Designing a minibinder against a Yersinia carboxymuconolactone decarboxylase-like protein

The target was a carboxymuconolactone decarboxylase-like domain-containing protein from Yersinia.

Target sequence: MVEQRLYFSKLSPATYEALVSASMSLDKSSLPKMLIELIFMRVSQINGCAFCLDMHGKFLRNHGFDNAKMDVIAGWKLSNLFSEAERAALDWAEAVTHITTSGTPDSTFNALKAHFTDTQISDLTFAISIMNAFNRLAVSLRQ

Starting binder sequence: DDIEGLSEDELMSADNMVRYLEMKLRFSGESLDNVDEAEAFLDEAVSLLYEDEERKERVRRVFRRLWRRLVAAQ

This is the structural model for those sequences.
Amino acid sequence: MVEQRLYFSKLSPATYEALVSASMSLDKSSLPKMLIELIFMRVSQINGCAFCLDMHGKFLRNHGFDNAKMDVIAGWKLSNLFSEAERAALDWAEAVTHITTSGTPDSTFNALKAHFTDTQISDLTFAISIMNAFNRLAVSLRQ
Amino acid sequence: DDIEGLSEDELMSADNMVRYLEMKLRFSGESLDNVDEAEAFLDEAVSLLYEDEERKERVRRVFRRLWRRLVAAQ
């Protein structure tokens, strides 16, 4: 059993509430909720957040996400189960998550424009950034 | 059982709100059956996302049903 370090939503309630509000406002985005959740799942895999993996995996399964597709999210580059829009979003999610080592290449960014509006790309980038923030809090403070 | 006029978006929204409340209570070490906290959270969440009172009420009803099921499963 992994021991909890700090209860950060109790210790930093105003900051945590602001982060939650930012995350919940993504429900106003025209991005499909299931795409956002796919991105949340992939980012959580990269960061190793067990709590987040369980939460987002349950949501995806509860709302019809295919189990075979779920099993291969981490291998999306070599799988034919992901649409071109999903592949562009996944590639961007990996680049933004690994930003200090991969950067965010122009080619990865430009691939998004074939599938998403500027507002949707902005929302996607917020979604990736917010999920990384939640992952880092949960992993480092041991949720 | 069924809530009249409920869309899949409203169901997903309620489910999402329950997940955020669960996360908040677990990250604070609070009990999942804290009714006052759950109702306060719900009021803020529906106000953030909706202006239409009928949509708010449908989402509240689904949220409360899902929340009760989550608490009972503990």

All structures and binding effects described here were computed, and none was measured.

After the changes D15T, R19T and M23F, the binder was predicted to hold the target more loosely than the starting design, the first incumbent. All three lay in the binder's first helix. T15 lacked aspartate's hydrogen bond to target H63. R19 had formed a salt bridge with target E37 and a hydrogen bond to H56, whereas the short T19 reached only target M55. F23 lost methionine's contact with target F134. Any of these losses could have contributed.

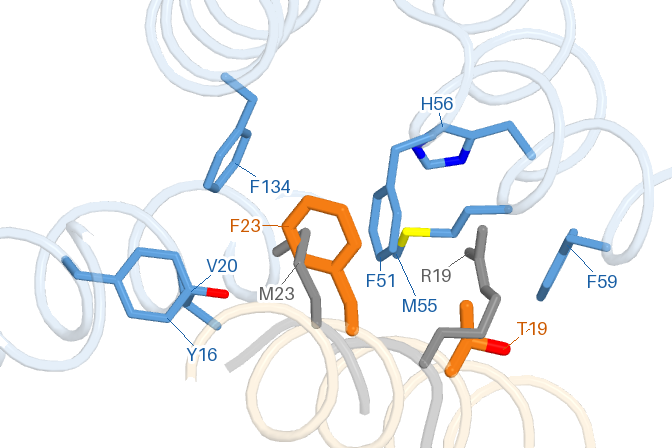
M23F and R19T near target F51, M55, H56, F59 and F134, with old side chains gray, new ones orange and target residues blue. Dashes in these pictures mark polar contacts in a single prediction; the text goes by what most predictions agree on, which may be fewer bonds.

According to the prediction, the S13D, L48V variant bound about as well as the incumbent. S13 had only grazed target D27, and D13 made no lasting contact. In the second helix, V48 gave up leucine's contacts with target S21, M24 and K28. New contacts elsewhere, including binder E22 against target F51 and M55, may have compensated.

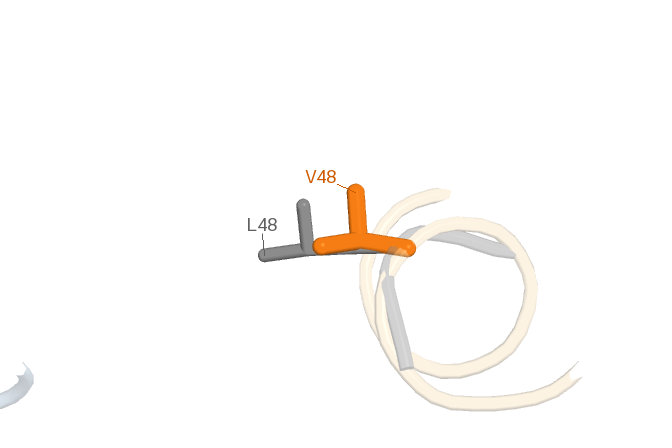
L48V, with the old binder laid onto the new pose and no target residue close enough to draw.

Predicted binding was essentially unchanged in the M12F, G29F variant. F12 lay against target K33, F59 and H63, as methionine had, and F29, in a binder loop, settled against target Y7. The extra aromatic surface apparently bought nothing.

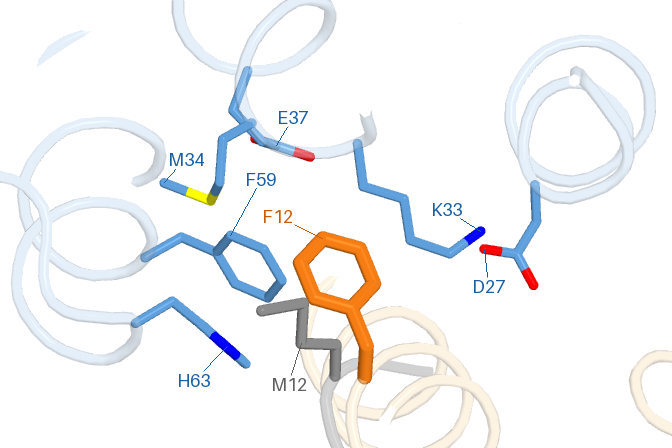
M12F beside target K33, M34, F59 and H63.

With M23L and L48R, the modelled grip was looser than the incumbent's. M23 had touched target F51, M55 and F134, but the branched leucine reached only F51. R48 kept the backbone hydrogen bond to target K28 while losing contact with S21 and M24. Both changes thus removed nonpolar contact, a plausible cause of the decline.

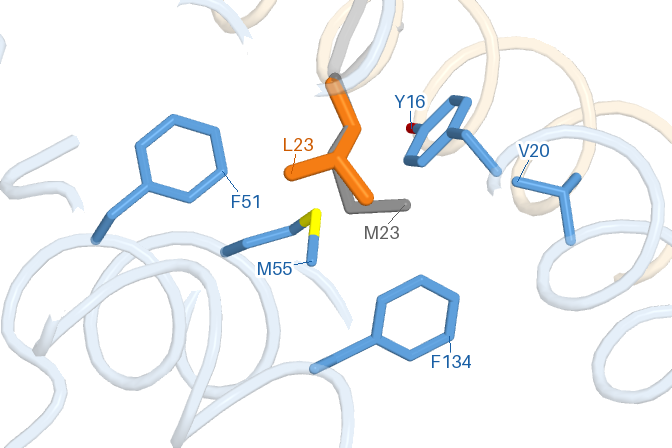
M23L near target Y16, F51, M55 and F134.

The M12Q, M17Q, K24F variant was predicted to bind worse than the incumbent. It replaced two methionines with polar side chains and removed the lysine that had paired with target E17. The model could not place this binder reliably, so no new contacts were available to explain the result.

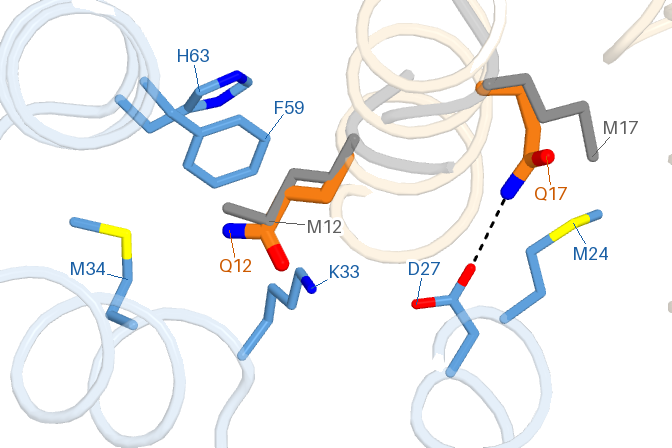
M12Q and M17Q near target M24, D27, K33, F59 and H63.

The M12G, S28G variant left computed binding about where it was. G12 lost methionine's contacts with target K33, F59 and H63, which suggested that they mattered little. At the end of the first helix, G28 no longer touched target K10 but kept the hydrogen bond to S9, a backbone interaction that needs no side chain.

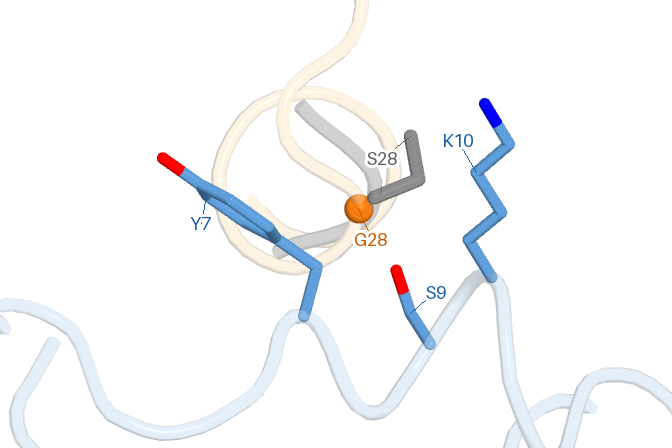
S28G beside target Y7, S9 and K10.

After L11V and N16R, the binder was expected to hold on far more tightly than the incumbent. V11, like leucine, merely brushed target H63. N16 had offered a hydrogen bond to target D27, while the longer, positive R16 formed salt bridges with both D27 and E37. Binder D9 also paired with target K33. Arginine's fit to the acidic pair was the likeliest explanation, although it was not tested alone. Both changes were carried forward.

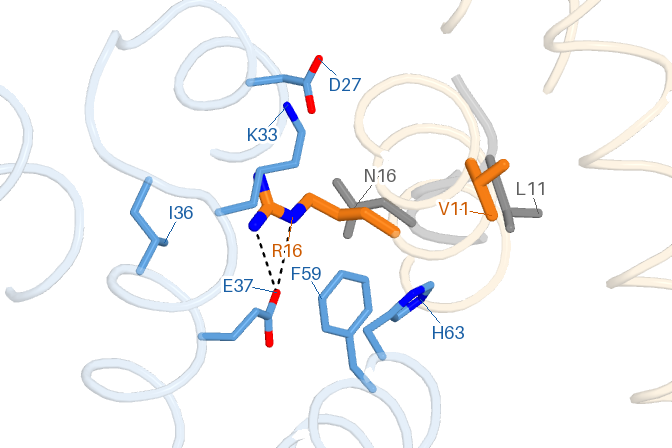
N16R and L11V near target D27, K33, E37, F59 and H63.

The prediction had the D15Y, R19F variant binding worse than the new incumbent. Y15 reached target N62 but lost the hydrogen bond to H63. R19 by now touched only target M55, and F19 added F59. The rings broadened the contact, but perhaps not enough to repay the lost polar bond.

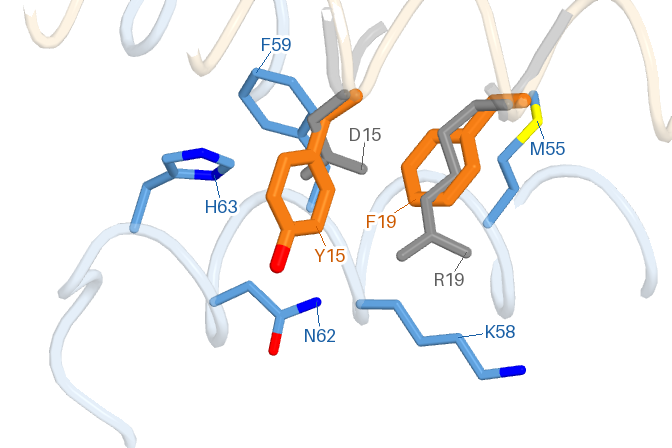
D15Y and R19F near target M55, F59, N62 and H63.

Binding was predicted to improve in the R19M, M23Q variant. M19 lay against target M55, H56 and F59, a largely nonpolar patch suited to a flexible, uncharged side chain. Q23 preserved the contacts with target F51, M55 and F134, and its amide added a hydrogen bond to Y16. Binder R16 also gained a bond to the backbone of target S23. This pair of changes joined the incumbent.

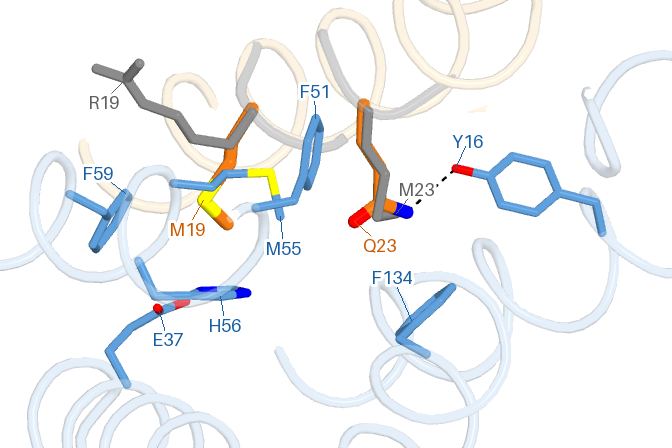
M23Q and R19M among target Y16, F51, M55, H56, F59 and F134.

With R26K and F27L, the modelled hold was about as tight as the incumbent's. K26 still touched target F51 but came near the like charge of K58. L27 stayed among target F8, Y16, F51 and Q143, lost A138, and traded a backbone hydrogen bond to S9 for one to Q4. Leucine seemed an adequate substitute in this aromatic cluster.

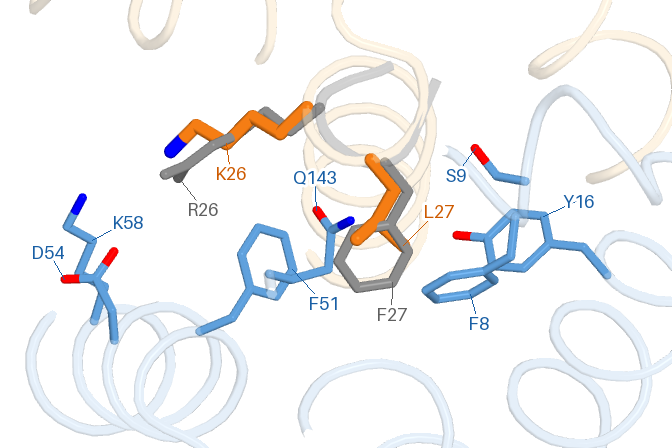
F27L and R26K near target F8, Y16, F51, K58 and Q143.

By the prediction, the Q23L, S28R variant bound far worse than the incumbent. L23 could not hydrogen-bond to target Y16 and also lost F134. R28 lay against target S9 and K10, but the backbone bond to S9 was gone. Each change cost a hydrogen bond, and the blame could not be divided between them.

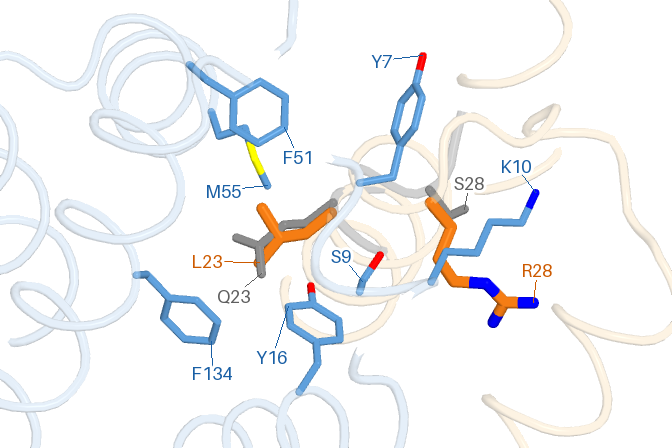
Q23L and S28R near target S9, K10, Y16, F51 and F134.

Computed binding was severely impaired in the S13K, R16F, M19Y variant. No trustworthy arrangement of the complex emerged, so the new contacts were unknown. Chemically, F16 could not replace arginine's salt bridges to target D27 and E37, but the lysine or the bulky tyrosine might also have interfered.

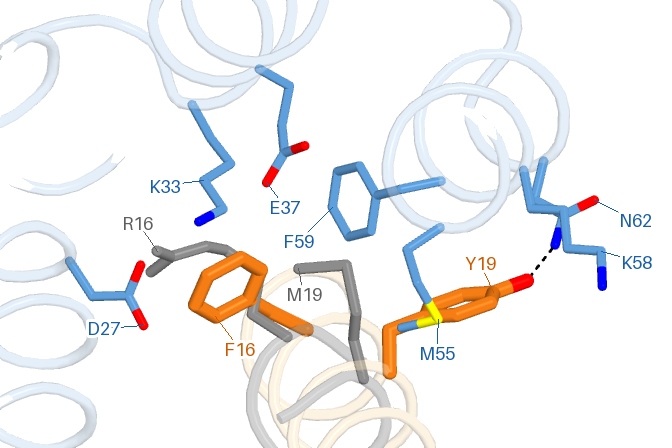
R16F and M19Y near target D27, K33, E37, M55 and F59.

After D15S and Q23M, the binder's predicted hold was weaker than the incumbent's. S15 touched target F59 but lost H63 and its hydrogen bond. M23 matched glutamine's contacts with target F51, M55 and F134, yet lacked the bond to Y16. With so much packing preserved, the missing polar bonds were the probable cause.

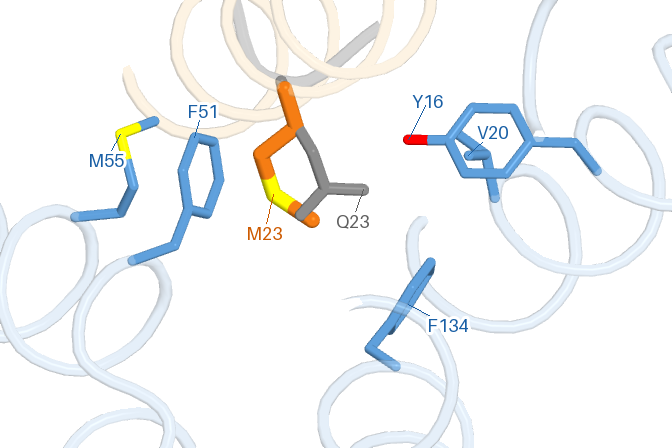
Q23M among target Y16, F51, M55 and F134.

The R16N, M19I, F27M variant was modelled as binding far worse than the incumbent. N16 made hydrogen bonds to target D27 and K33 but no salt bridges, and binder D9 lost its pairing with K33. I19 no longer reached target H56, and M27 lost target Y16, A138 and the backbone bond to S9. The result fitted an important role for R16, though three sites had suffered together.

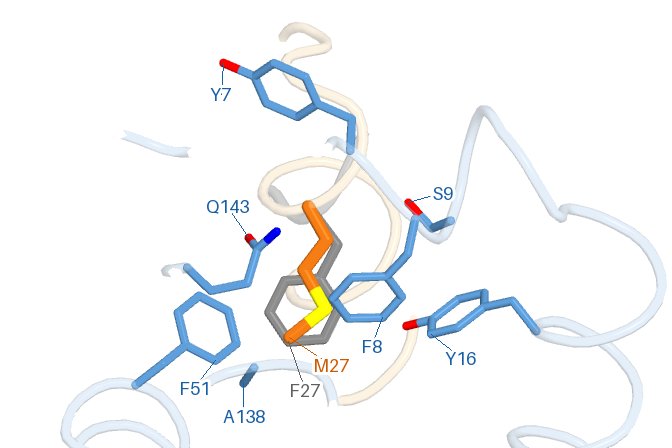
F27M near target F8, S9, Y16, F51, A138 and Q143.

Expected binding was improved in the E8R, Y20L variant. E8 had made no persistent contact, whereas R8 hydrogen-bonded to the backbone of target H63. L20 stayed against target V20, S23 and M24, giving up F134 and tyrosine's hydrogen bond to S23. Binder R16 now bonded to that serine, and binder M17 met target M24, so the smaller leucine may have let its neighbours settle closer. The variant became the incumbent.

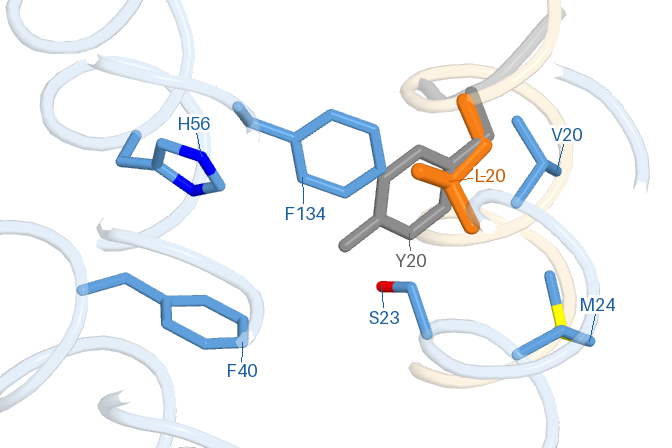
Y20L near target V20, S23, M24 and F134.

With M12L and S28A, the binder was predicted to hold on about as tightly as the incumbent. L12 reproduced methionine's contacts with target K33, M34, F59 and H63. A28 retained the contact with target K10 and the backbone bond to S9, so serine's hydroxyl appeared dispensable.

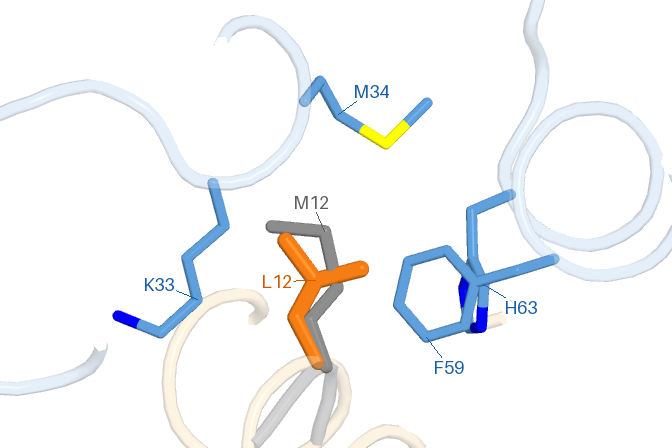
M12L beside target K33, M34, F59 and H63.

According to the prediction, the K24G, S28A, F41W variant bound better than the incumbent. G24 gave up contact with target Y16 and the salt bridge to E17, but it and A28 both kept backbone bonds to target S9. In the second helix, F41 had touched target V20, and the larger W41 covered M24 as well. Since S28A had been in a neutral variant, the gain more likely came from tryptophan's wider nonpolar face or the removal of lysine's bulk. All three changes were kept.

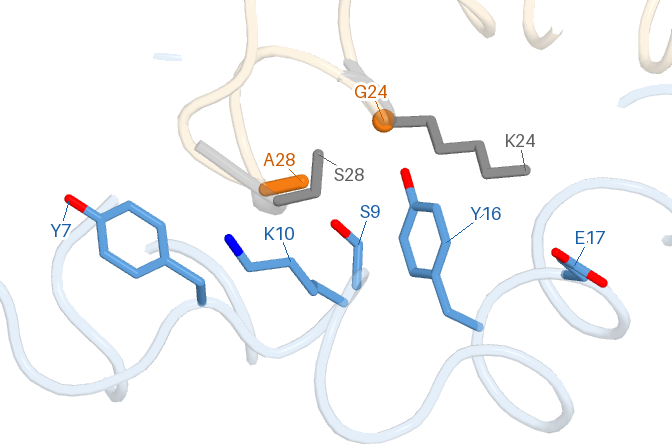
S28A and K24G near target S9, K10, Y16 and E17.

Modelled binding was impaired in the S13K, L48K variant. K13 lost serine's hydrogen bond to target D27 and put a positive charge beside target K33. K48 bonded to target S21 but abandoned M24 and the backbone bond to K28, while binder W41 lost target V20. Charge repulsion and thinner nonpolar packing could both have contributed.

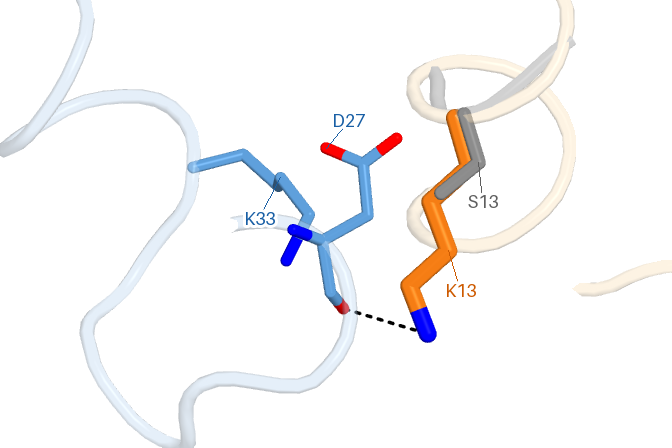
S13K beside target D27 and K33.

The best design overall combined E8R, L11V, N16R, R19M, Y20L, M23Q, K24G, S28A and F41W. It was predicted to bind far better than the starting design, with a confidently modelled interface.

Final binder sequence: DDIEGLSRDEVMSADRMVMLLEQGLRFAGESLDNVDEAEAWLDEAVSLLYEDEERKERVRRVFRRLWRRLVAAQ

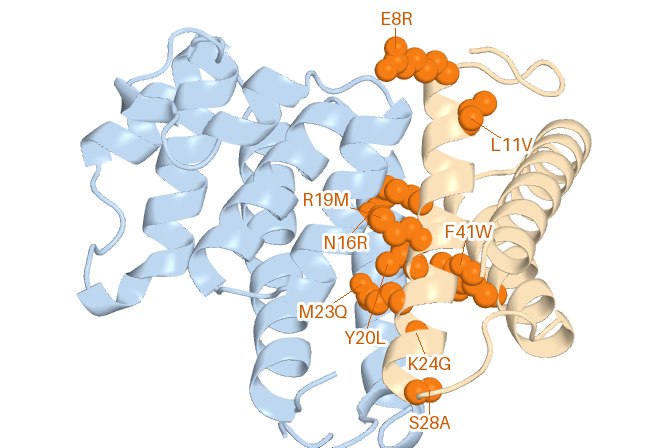
The whole final complex, with the target pale blue, the binder pale orange and side chains that differ from the start as orange spheres.

Because changes always came in groups, the preferences of this target remained inferences. The predictions favored an interface carried mainly by the binder's first helix, with arginine at position 16 bridging target D27 and E37. They also favored aspartate at 15 and arginine at 8, both bonding to target H63, and glutamine at 23, which lay against target F51 and M55 while bonding to Y16.

Around these polar anchors, the predictions favored nonpolar side chains: methionine at binder position 19 against target M55, H56 and F59, leucine at 20 and tryptophan at 41 over target V20 and M24, and phenylalanine or leucine at 27 beside target F8, Y16 and F51. Small residues suited binder positions 24 and 28, whose backbones bonded to target S9. Binder position 12 tolerated side chains from glycine to phenylalanine in size.

The predictions disfavored variants that replaced binder D15 or R16, exchanged Q23 for a nonpolar residue, or put an aromatic ring or a branched side chain at 19. Positive charges at binder positions 13, 28 and 48 likewise appeared only in variants predicted to bind worse.